Reshaping a nanobody against a MarR-type protein

Our target is an HTH marR-type domain-containing protein from Saccharospirillum: MHEHRIGYLIKGVQQAIRHRMDDELRHLNLSTSQYAALSALERSDRLSNAEMARACFVTPQTMQQLVKGLEREDWIERCPHPEHGRIIQTRLTASGRAVLDQAHRLVDAIEEAMVEGLSEQERDRLATDLKRCQSNLGHHRSV

Our starting binder is a nanobody, numbered sequentially along its chain: DVQLQASGGGSVQAGGSLRLSCVASQNISGFLQLGWYRQVPGSQRERVALILVDKTFYAGSVEGRFTISRDNAKNSIYLQMNNLKPEDSAVYYCRANDPDEYWGQGTQVTVSS

Co-folded model of the target and the binder:
């Protein structure tokens, strides 16, 4: 078992973050996948299902199910593409923006809990070192 | 475990008013989402009103006619329904979420023309 390898430690932290996000986002009746989809719409204003699926690294079928759930709760709405009327895009509703703002607060609290006991300098060094690790592996940019 | 008891439904003529009440078995003052949904037979439930923390939201079909409110001292959620239309006829369900989702048993609203 290679539990002391940095890559294995990163996996452990990611899994802990995911479990905490799942637990906290339940207070808003959101899954972590739904939060990711809403966050993508915040960054890009309007996206097709295909664009959202790529931004969230899920299949089109998975995104279709996520979109159905988000639309049922009125977090998102469909809108026609302004130049290609047969393309349907999705954007946040007012209530969707409000629930996303609350979700960001819960996620920010998880971040603060994760780095508790680290000084500002230690947090900056950790971020810098993780970015270097990503760069050394030639990571694919998400967006 | 939270129990929600909905009441206040009934029959009214178009243009009338009703006030729905939903009483929780325990303190709901900290709940992040409180809402009212409605359902006609053969259709999915639709959200008509939501309290999200300190903000309220309404379905377009009821905006300006319905008002959601809460009374934390009574552990209660209300839906004031004014200028009712036959299209508002449905079973109305209250909902509370934090972290688990809880539903009331429903109360029938019937609006006759």
């Amino acid at each position: 078992m290679h539990e002391h390898r940095i890559g294995y430690l990163i996996k452990g932290v990611q899994q802990a973050i995911r479990h905490r996000m799942d637990d906290e986002l339940r207070h808003l009746n959101l899954s972590t996948s739904q939060y990711a989809a809403l966050s993508a719409l915040e960054r890009s204003d309007r996206l097709s299902n295909a664009e959202m699926a790529r931004a969230c690294f899920v299949t089109p079928q998975t995104m279709q199910q996520l979109v159905k759930g988000l639309e049922r709760e009125d977090w998102i709405e469909r809108c026609p593409h302004p130049e290609h009327g047969r393309i349907i895009q999705t954007r946040l509703t007012a209530s969707g923006r409000a629930v996303l703002d609350q979700a960001h607060r819960l996620v920010d609290a998880i971040e603060e809990a994760m780095v508790e006991g680290l000084s500002e300098q230690e947090r900056d060094r950790l971020a810098t070192d993780l970015k270097r690790c990503q760069s050394n592996l030639g990571h694919h940019r998400s967006v | 475990d939270v129990q929600l008891q909905a009441s206040g439904g009934g029959s009214v003529q178009a243009g009338g008013s009703l006030r729905l009440s939903c009483v929780a078995s325990q303190n709901i003052s900290g709940f992040l989402q409180l809402g009212w949904y409605r359902q006609v037979p053969g259709s999915q439930r639709e959200r008509v009103a939501l309290i999200l923390v300190d903000k309220t939201f309404y379905a377009g079909s009821v905006e300006g006619r319905f008002t959601i409110s809460r009374d934390n001292a009574k552990n209660s959620i209300y839906l004031q329904m004014n200028n009712l239309k036959p299209e508002d006829s449905a079973v109305y369900y209250c909902r509370a979420n934090d972290p688990d989702e809880y539903w009331g048993q429903g109360t029938q609203v019937t609006v006759s023309s």

The site is mostly helical. It takes in the target's D23 and R26 through N29, then E73, D74 and W75, and a helix face running from A94 to L106. Every structure here, and every verdict on whether binding rises, falls or holds, is computed rather than measured. Each variant is built on the best design so far, which we call the template, and is compared with it.

We begin with L32I, F57Y and R95P. In the binder, L32 of CDR1 rests on the target's H27 and L28, F57 of CDR2 covers its A94, S95 and A98, and R95 of CDR3 forms a salt bridge with its E73. Together, the substitutions leave the predicted hold far looser. No reliable pose emerges. Proline cannot keep the salt bridge, but we cannot single it out.

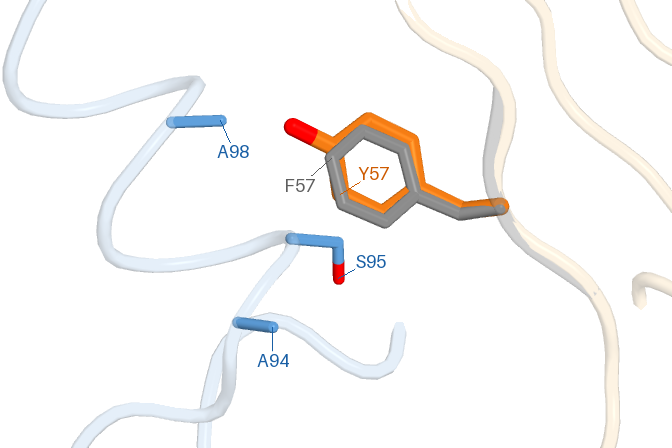
F57Y, overlaid on the template's pose by target A94, S95 and A98, with the old side chain gray, the new one orange and target residues blue. Each close-up shows one of several predicted models, with close polar atoms joined by dashes; some don't hold up in repeat predictions, and the text doesn't count them.

Now take P99G, in CDR3, where the proline lies against the target's R26 and H27. The modelled association seems to deteriorate. Glycine only grazes those residues, and hydrogen bonds disappear from binder N97 to their backbone and from binder Y37 to target E73. With no side chain here, the loop probably sits less securely.

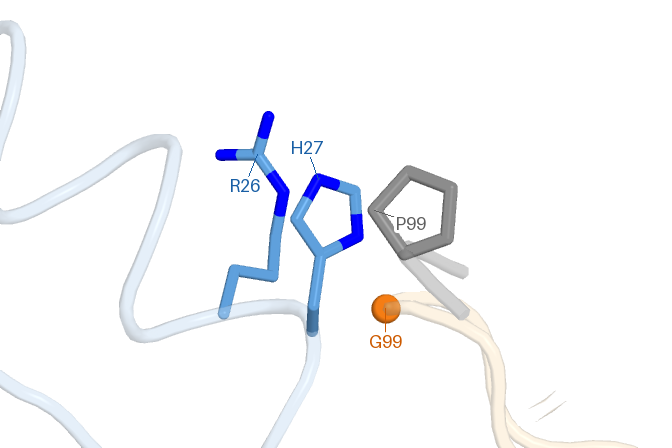
P99G beside target R26 and H27.

Next door, D100S replaces a CDR3 aspartate that just brushes the target's R26. According to the prediction, this variant binds about as well as the template, which we keep. Serine makes no lasting contact, so presumably little was at stake.

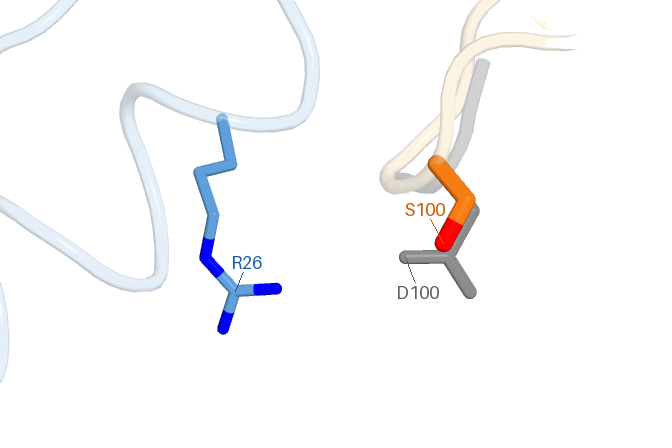
D100S beside target R26.

V53A trims a CDR2 valine that leans on the target's Q102. Carrying it, the binder is expected to attach with about equal firmness. Alanine hardly reaches Q102, which suggests that this contact contributes little. The template stays.

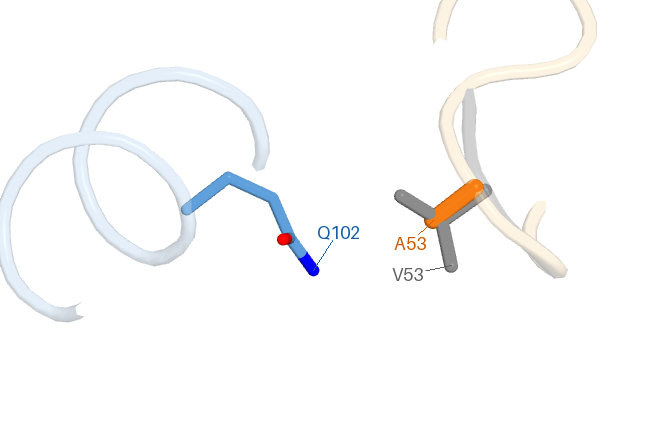
V53A beside target Q102.

Consider L32E, Q33P and P99Y. Binder L32 and P99 both touch the target's H27, while Q33, in CDR1, lies against its L28 and W75 and hydrogen-bonds to the L28 backbone. This combination leaves the computed grip much weaker, with no dependable pose. A charge beside a leucine could be costly, and so could a proline constraining CDR1, but their effects cannot be separated.

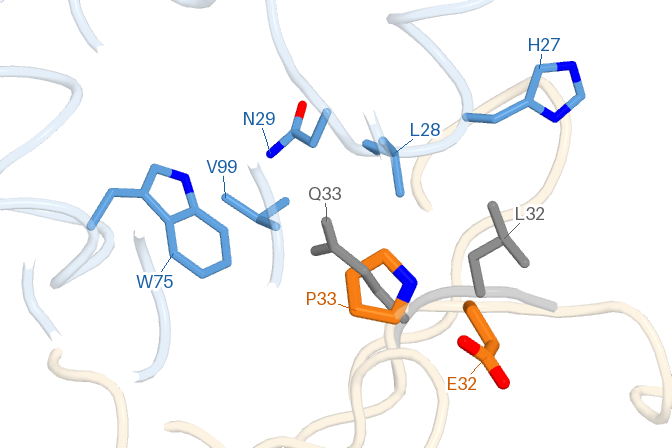
Q33P and L32E, overlaid on the template's pose near target H27, L28 and W75.

F57L changes only the CDR2 ring covering the target's A94, S95 and A98. The predicted association deteriorates sharply, and the binder finds no convincing pose. Leucine is still hydrophobic, so shape is the likely issue. Those small target side chains leave a shallow surface, which a flat ring may cover better than a branched chain can.

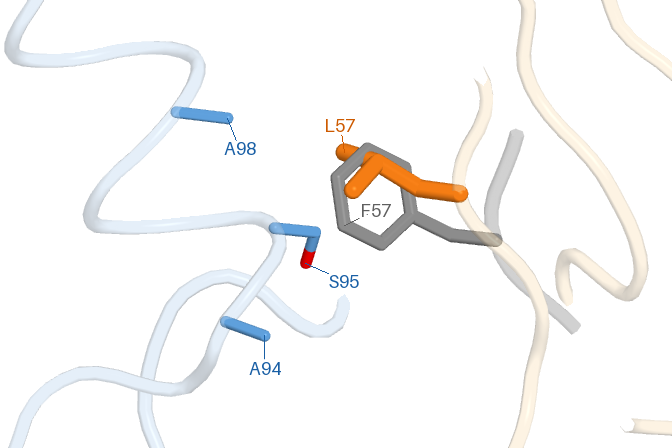
F57L beside target A94, S95 and A98.

Q33I replaces the CDR1 glutamine that touches the target's L28 and W75 and hydrogen-bonds to the L28 backbone. By the prediction, this variant binds better, and it becomes our template. Isoleucine gives up the hydrogen bond and keeps the packing on both residues. Against a leucine and a tryptophan, a compact nonpolar side chain is apparently worth more than that bond.

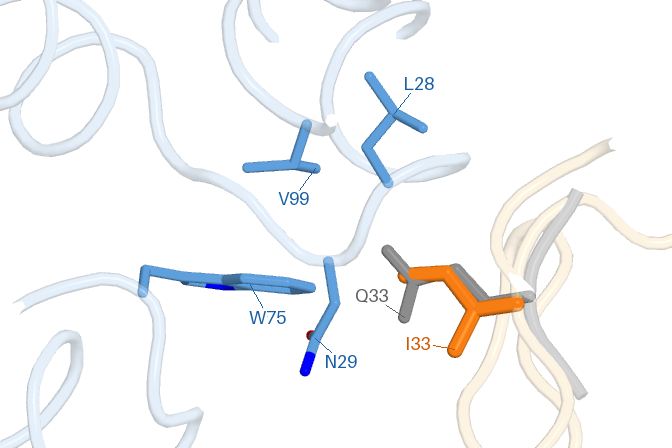
Q33I near target L28, N29, W75 and V99.

Then come L50V, R95K and E101I. Binder L50, in CDR2, rests on the target's W75. In CDR3, R95 pairs with the target's E73, while E101 sits close to that same negative charge. Carrying these, the binder is expected to attach far less firmly, and its pose is unresolved. Valine and lysine keep the general chemistry but shorten the reach, which may matter, though neither is tested alone.

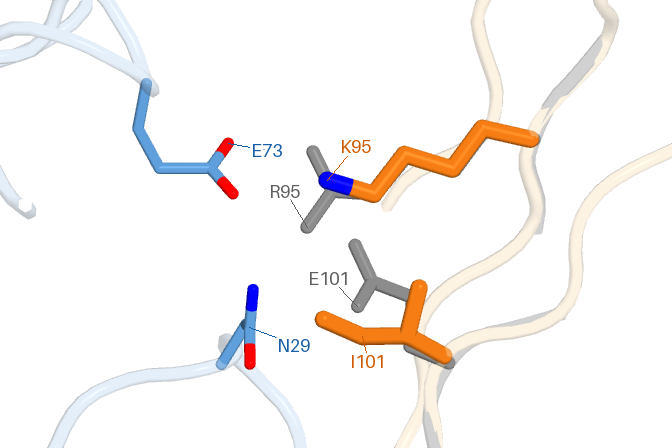
R95K and E101I, overlaid on the template's pose near target N29 and E73.

L50R puts a charge in place of the leucine on the target's W75. It leaves the predicted hold looser. The arginine still lies on W75 and adds a salt bridge and a hydrogen bond to target E73, the latter through that residue's backbone. But the binder's framework R47 shifts its salt bridge from target D74 to E73 and loses its hydrogen bond to target S95, while binder Y37 lets go of E73. The new bonds seem to come at the expense of a better network.

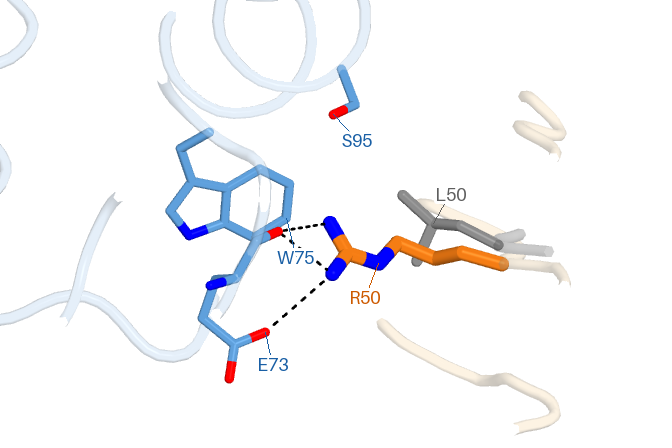
L50R near target E73, W75 and S95.

Take F57W, R95V and P99A. These alter the binder's ring on target A94, S95 and A98, its salt bridge to target E73, and its proline on target R26 and H27. The modelled association deteriorates greatly, and no pose can be trusted. All three parts of the site are disturbed at once, so the cause stays open.

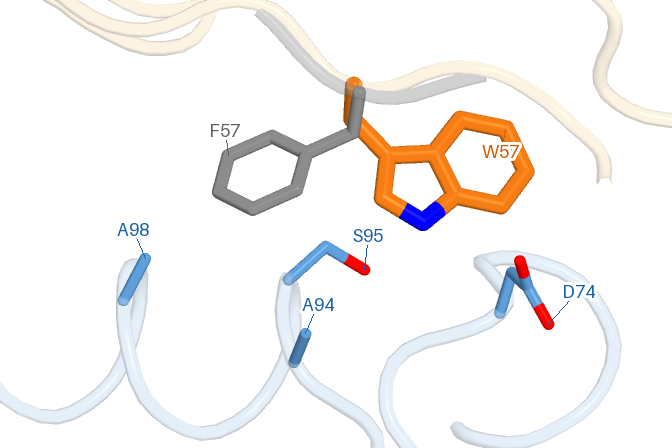
F57W, overlaid on the template's pose near target D74, A94, S95 and A98.

Now we have I33W, F57L and D98G. Binder I33 touches the target's L28 and W75, F57 covers the helix around its S95, and D98, in CDR3, packs against and hydrogen-bonds to its H27. The variant is predicted to bind far worse than the template, with no settled pose. F57L alone had that effect earlier, so we learn little about its companions.

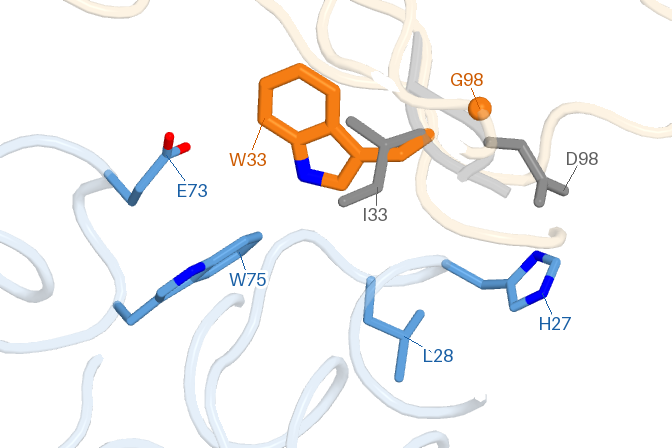
I33W and D98G, overlaid on the template's pose near target H27, L28, E73 and W75.

N97H, P99Q and E101I all fall in CDR3. Binder N97 hydrogen-bonds to the backbone of the target's R26 and H27, P99 lies against both, and E101 is near the target's E73. With these, the binder is expected to attach less firmly. The histidine bonds to the backbone of target R26 and N29, the glutamine reaches that of D23, and the isoleucine skims N29. Meanwhile binder D98 loses its hydrogen bond to target H27, and binder Y37 its bond to target E73. The rearranged loop may give up more than it gains.

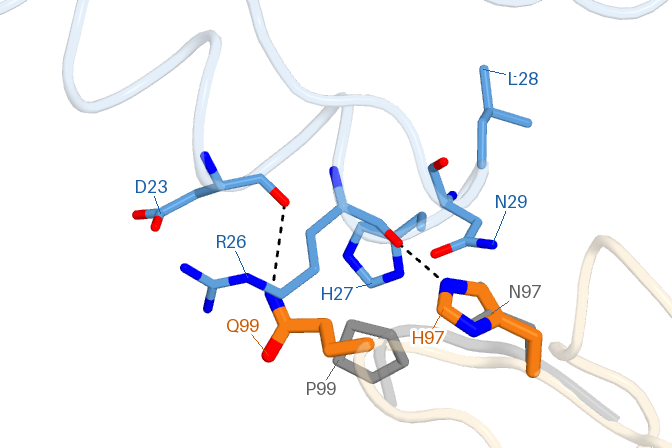
N97H and P99Q near target D23, R26, H27 and N29.

F57Y, N97D and D98E look conservative on paper. They change the binder's ring over target A94, S95 and A98, its amide bonded to the backbone of target R26 and H27, and its acid bonded to H27. They leave the computed hold far looser, without a credible pose. Aspartate cannot donate hydrogen bonds as asparagine does, and tyrosine adds a hydroxyl to accommodate. Either could contribute.

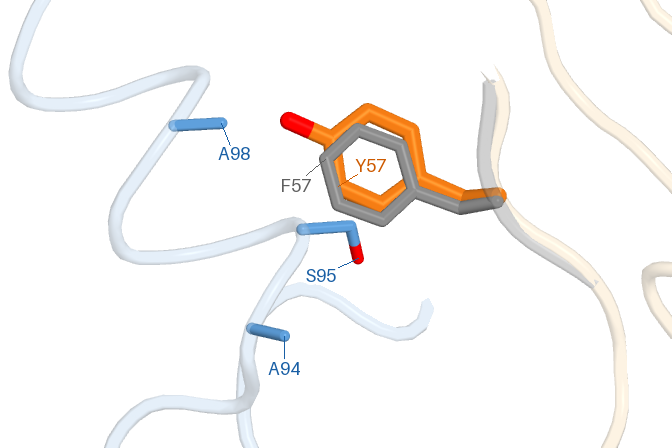
F57Y, overlaid on the template's pose by target A94, S95 and A98.

Next are L50I, N97S and E101D, at the binder positions facing the target's W75, its R26 and H27 backbone, and its E73, respectively. The predicted association falls off steeply, and the placement is uncertain. Serine may be too short to bridge that backbone, or isoleucine may fit the tryptophan poorly. We cannot tell which, if either.

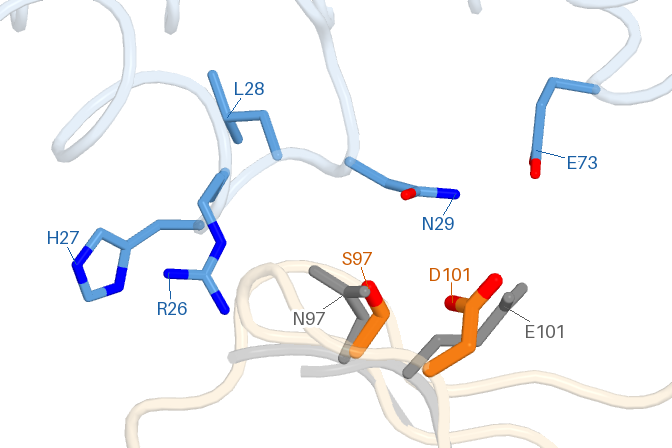
N97S and E101D, overlaid on the template's pose near target R26, H27, N29 and E73.

T56I changes a CDR2 threonine with no persistent target contact. According to the prediction, it binds much as the template does, and we do not carry it forward. Isoleucine also stays clear of the target. The bond from binder Y37 to target E73 disappears here too, which suggests that it is dispensable.

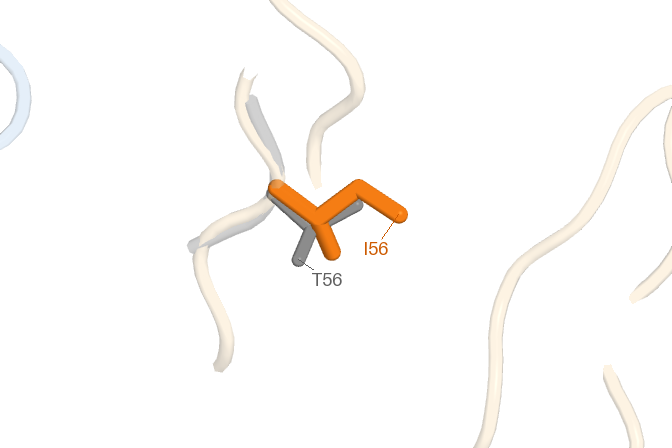
T56I, with no target residue close enough to draw.

Consider F57K, D98N and D100A. Binder F57 covers the target's A94, S95 and A98, D98 bonds to its H27, and D100, in this template, forms a salt bridge with its R26. Carrying these, the binder is expected to attach much less firmly, and no clear pose appears. Trading the ring for a flexible, charged chain is a plausible cause, although the two lost acids may also count.

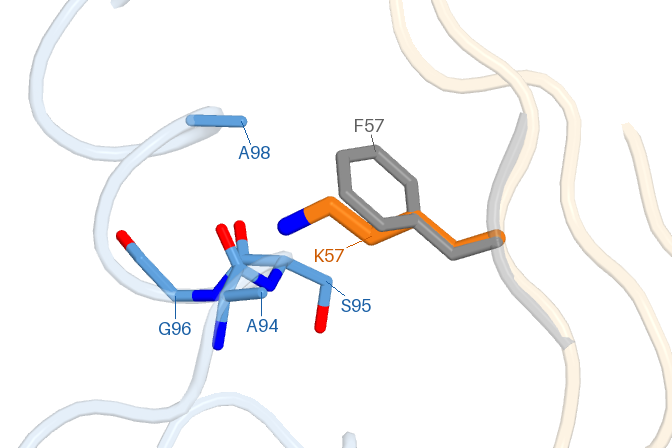
F57K, overlaid on the template's pose near target A94, S95, G96 and A98.

Now take L32Y, K55E and P99R. Binder L32 rests on the target's H27 and L28, K55 in CDR2 has no stable contact, and P99 lies on the target's R26 and H27. Together they leave the predicted hold tighter, and this becomes the template. Tyrosine keeps the leucine's contacts and extends to target L106. Arginine still packs on H27, hydrogen-bonds to the backbone of target D23, and makes a backbone hydrogen bond with target R26. Glutamate only brushes target A98. Broader packing and added hydrogen bonds could explain the gain, but the credit belongs to the set.

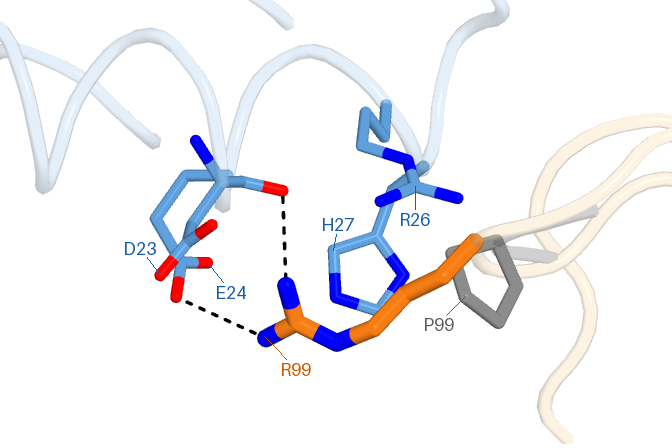
P99R near target D23, E24, R26 and H27.

Then we have L52Y, D98F and E101N. Binder L52, in CDR2, nestles against the target's A98 and V99, D98 now only grazes its R26 and H27, and E101 remains near its E73. The modelled association deteriorates severely, leaving no reliable pose. Tyrosine may crowd the helix where leucine fits, but that effect is not isolated.

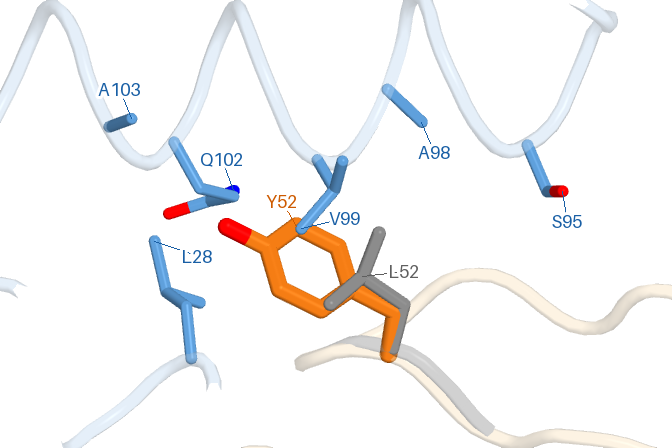
L52Y, overlaid on the template's pose near target A98, V99 and Q102.

The best design overall therefore carries L32Y, Q33I, K55E and P99R. It is predicted to bind far better than the starting nanobody, with moderate confidence in the modelled interface.

Here is its sequence: DVQLQASGGGSVQAGGSLRLSCVASQNISGFYILGWYRQVPGSQRERVALILVDETFYAGSVEGRFTISRDNAKNSIYLQMNNLKPEDSAVYYCRANDRDEYWGQGTQVTVSS

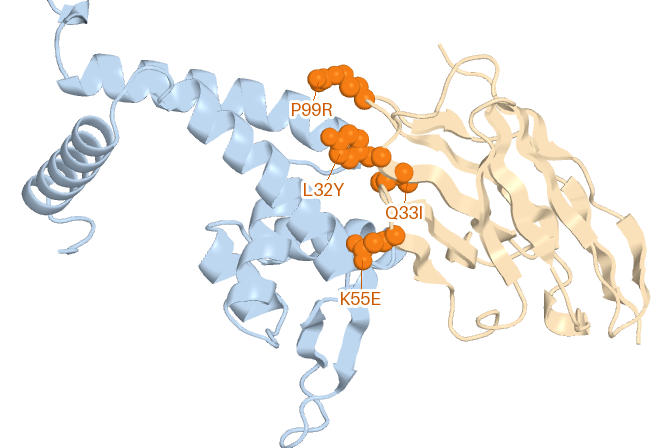
The final complex, with the target pale blue, the binder pale orange and the side chains that differ from the start as orange spheres.

So what does this target want? The predictions favor nonpolar cover for its L28 and W75, from isoleucine at binder position 33 and leucine at 50. Along its helix from A94 to V99, they favor keeping the binder's L52 and especially F57, since every variant that replaces that phenylalanine fares far worse. Around the target's H27, they favor the binder's N97 for backbone hydrogen bonds, along with Y32 and R99, whose support comes only as a set with E55. The acidic E73 and D74 of the target are met by the binder's R95 and R47, though neither arginine is tested alone.

Binder positions 53, 56 and 100 tolerate the single substitutions tried. What the predictions discourage is leucine at binder position 57, glycine at 99, and an extra arginine at 50, where the new salt bridge comes with the loss of contacts already in place.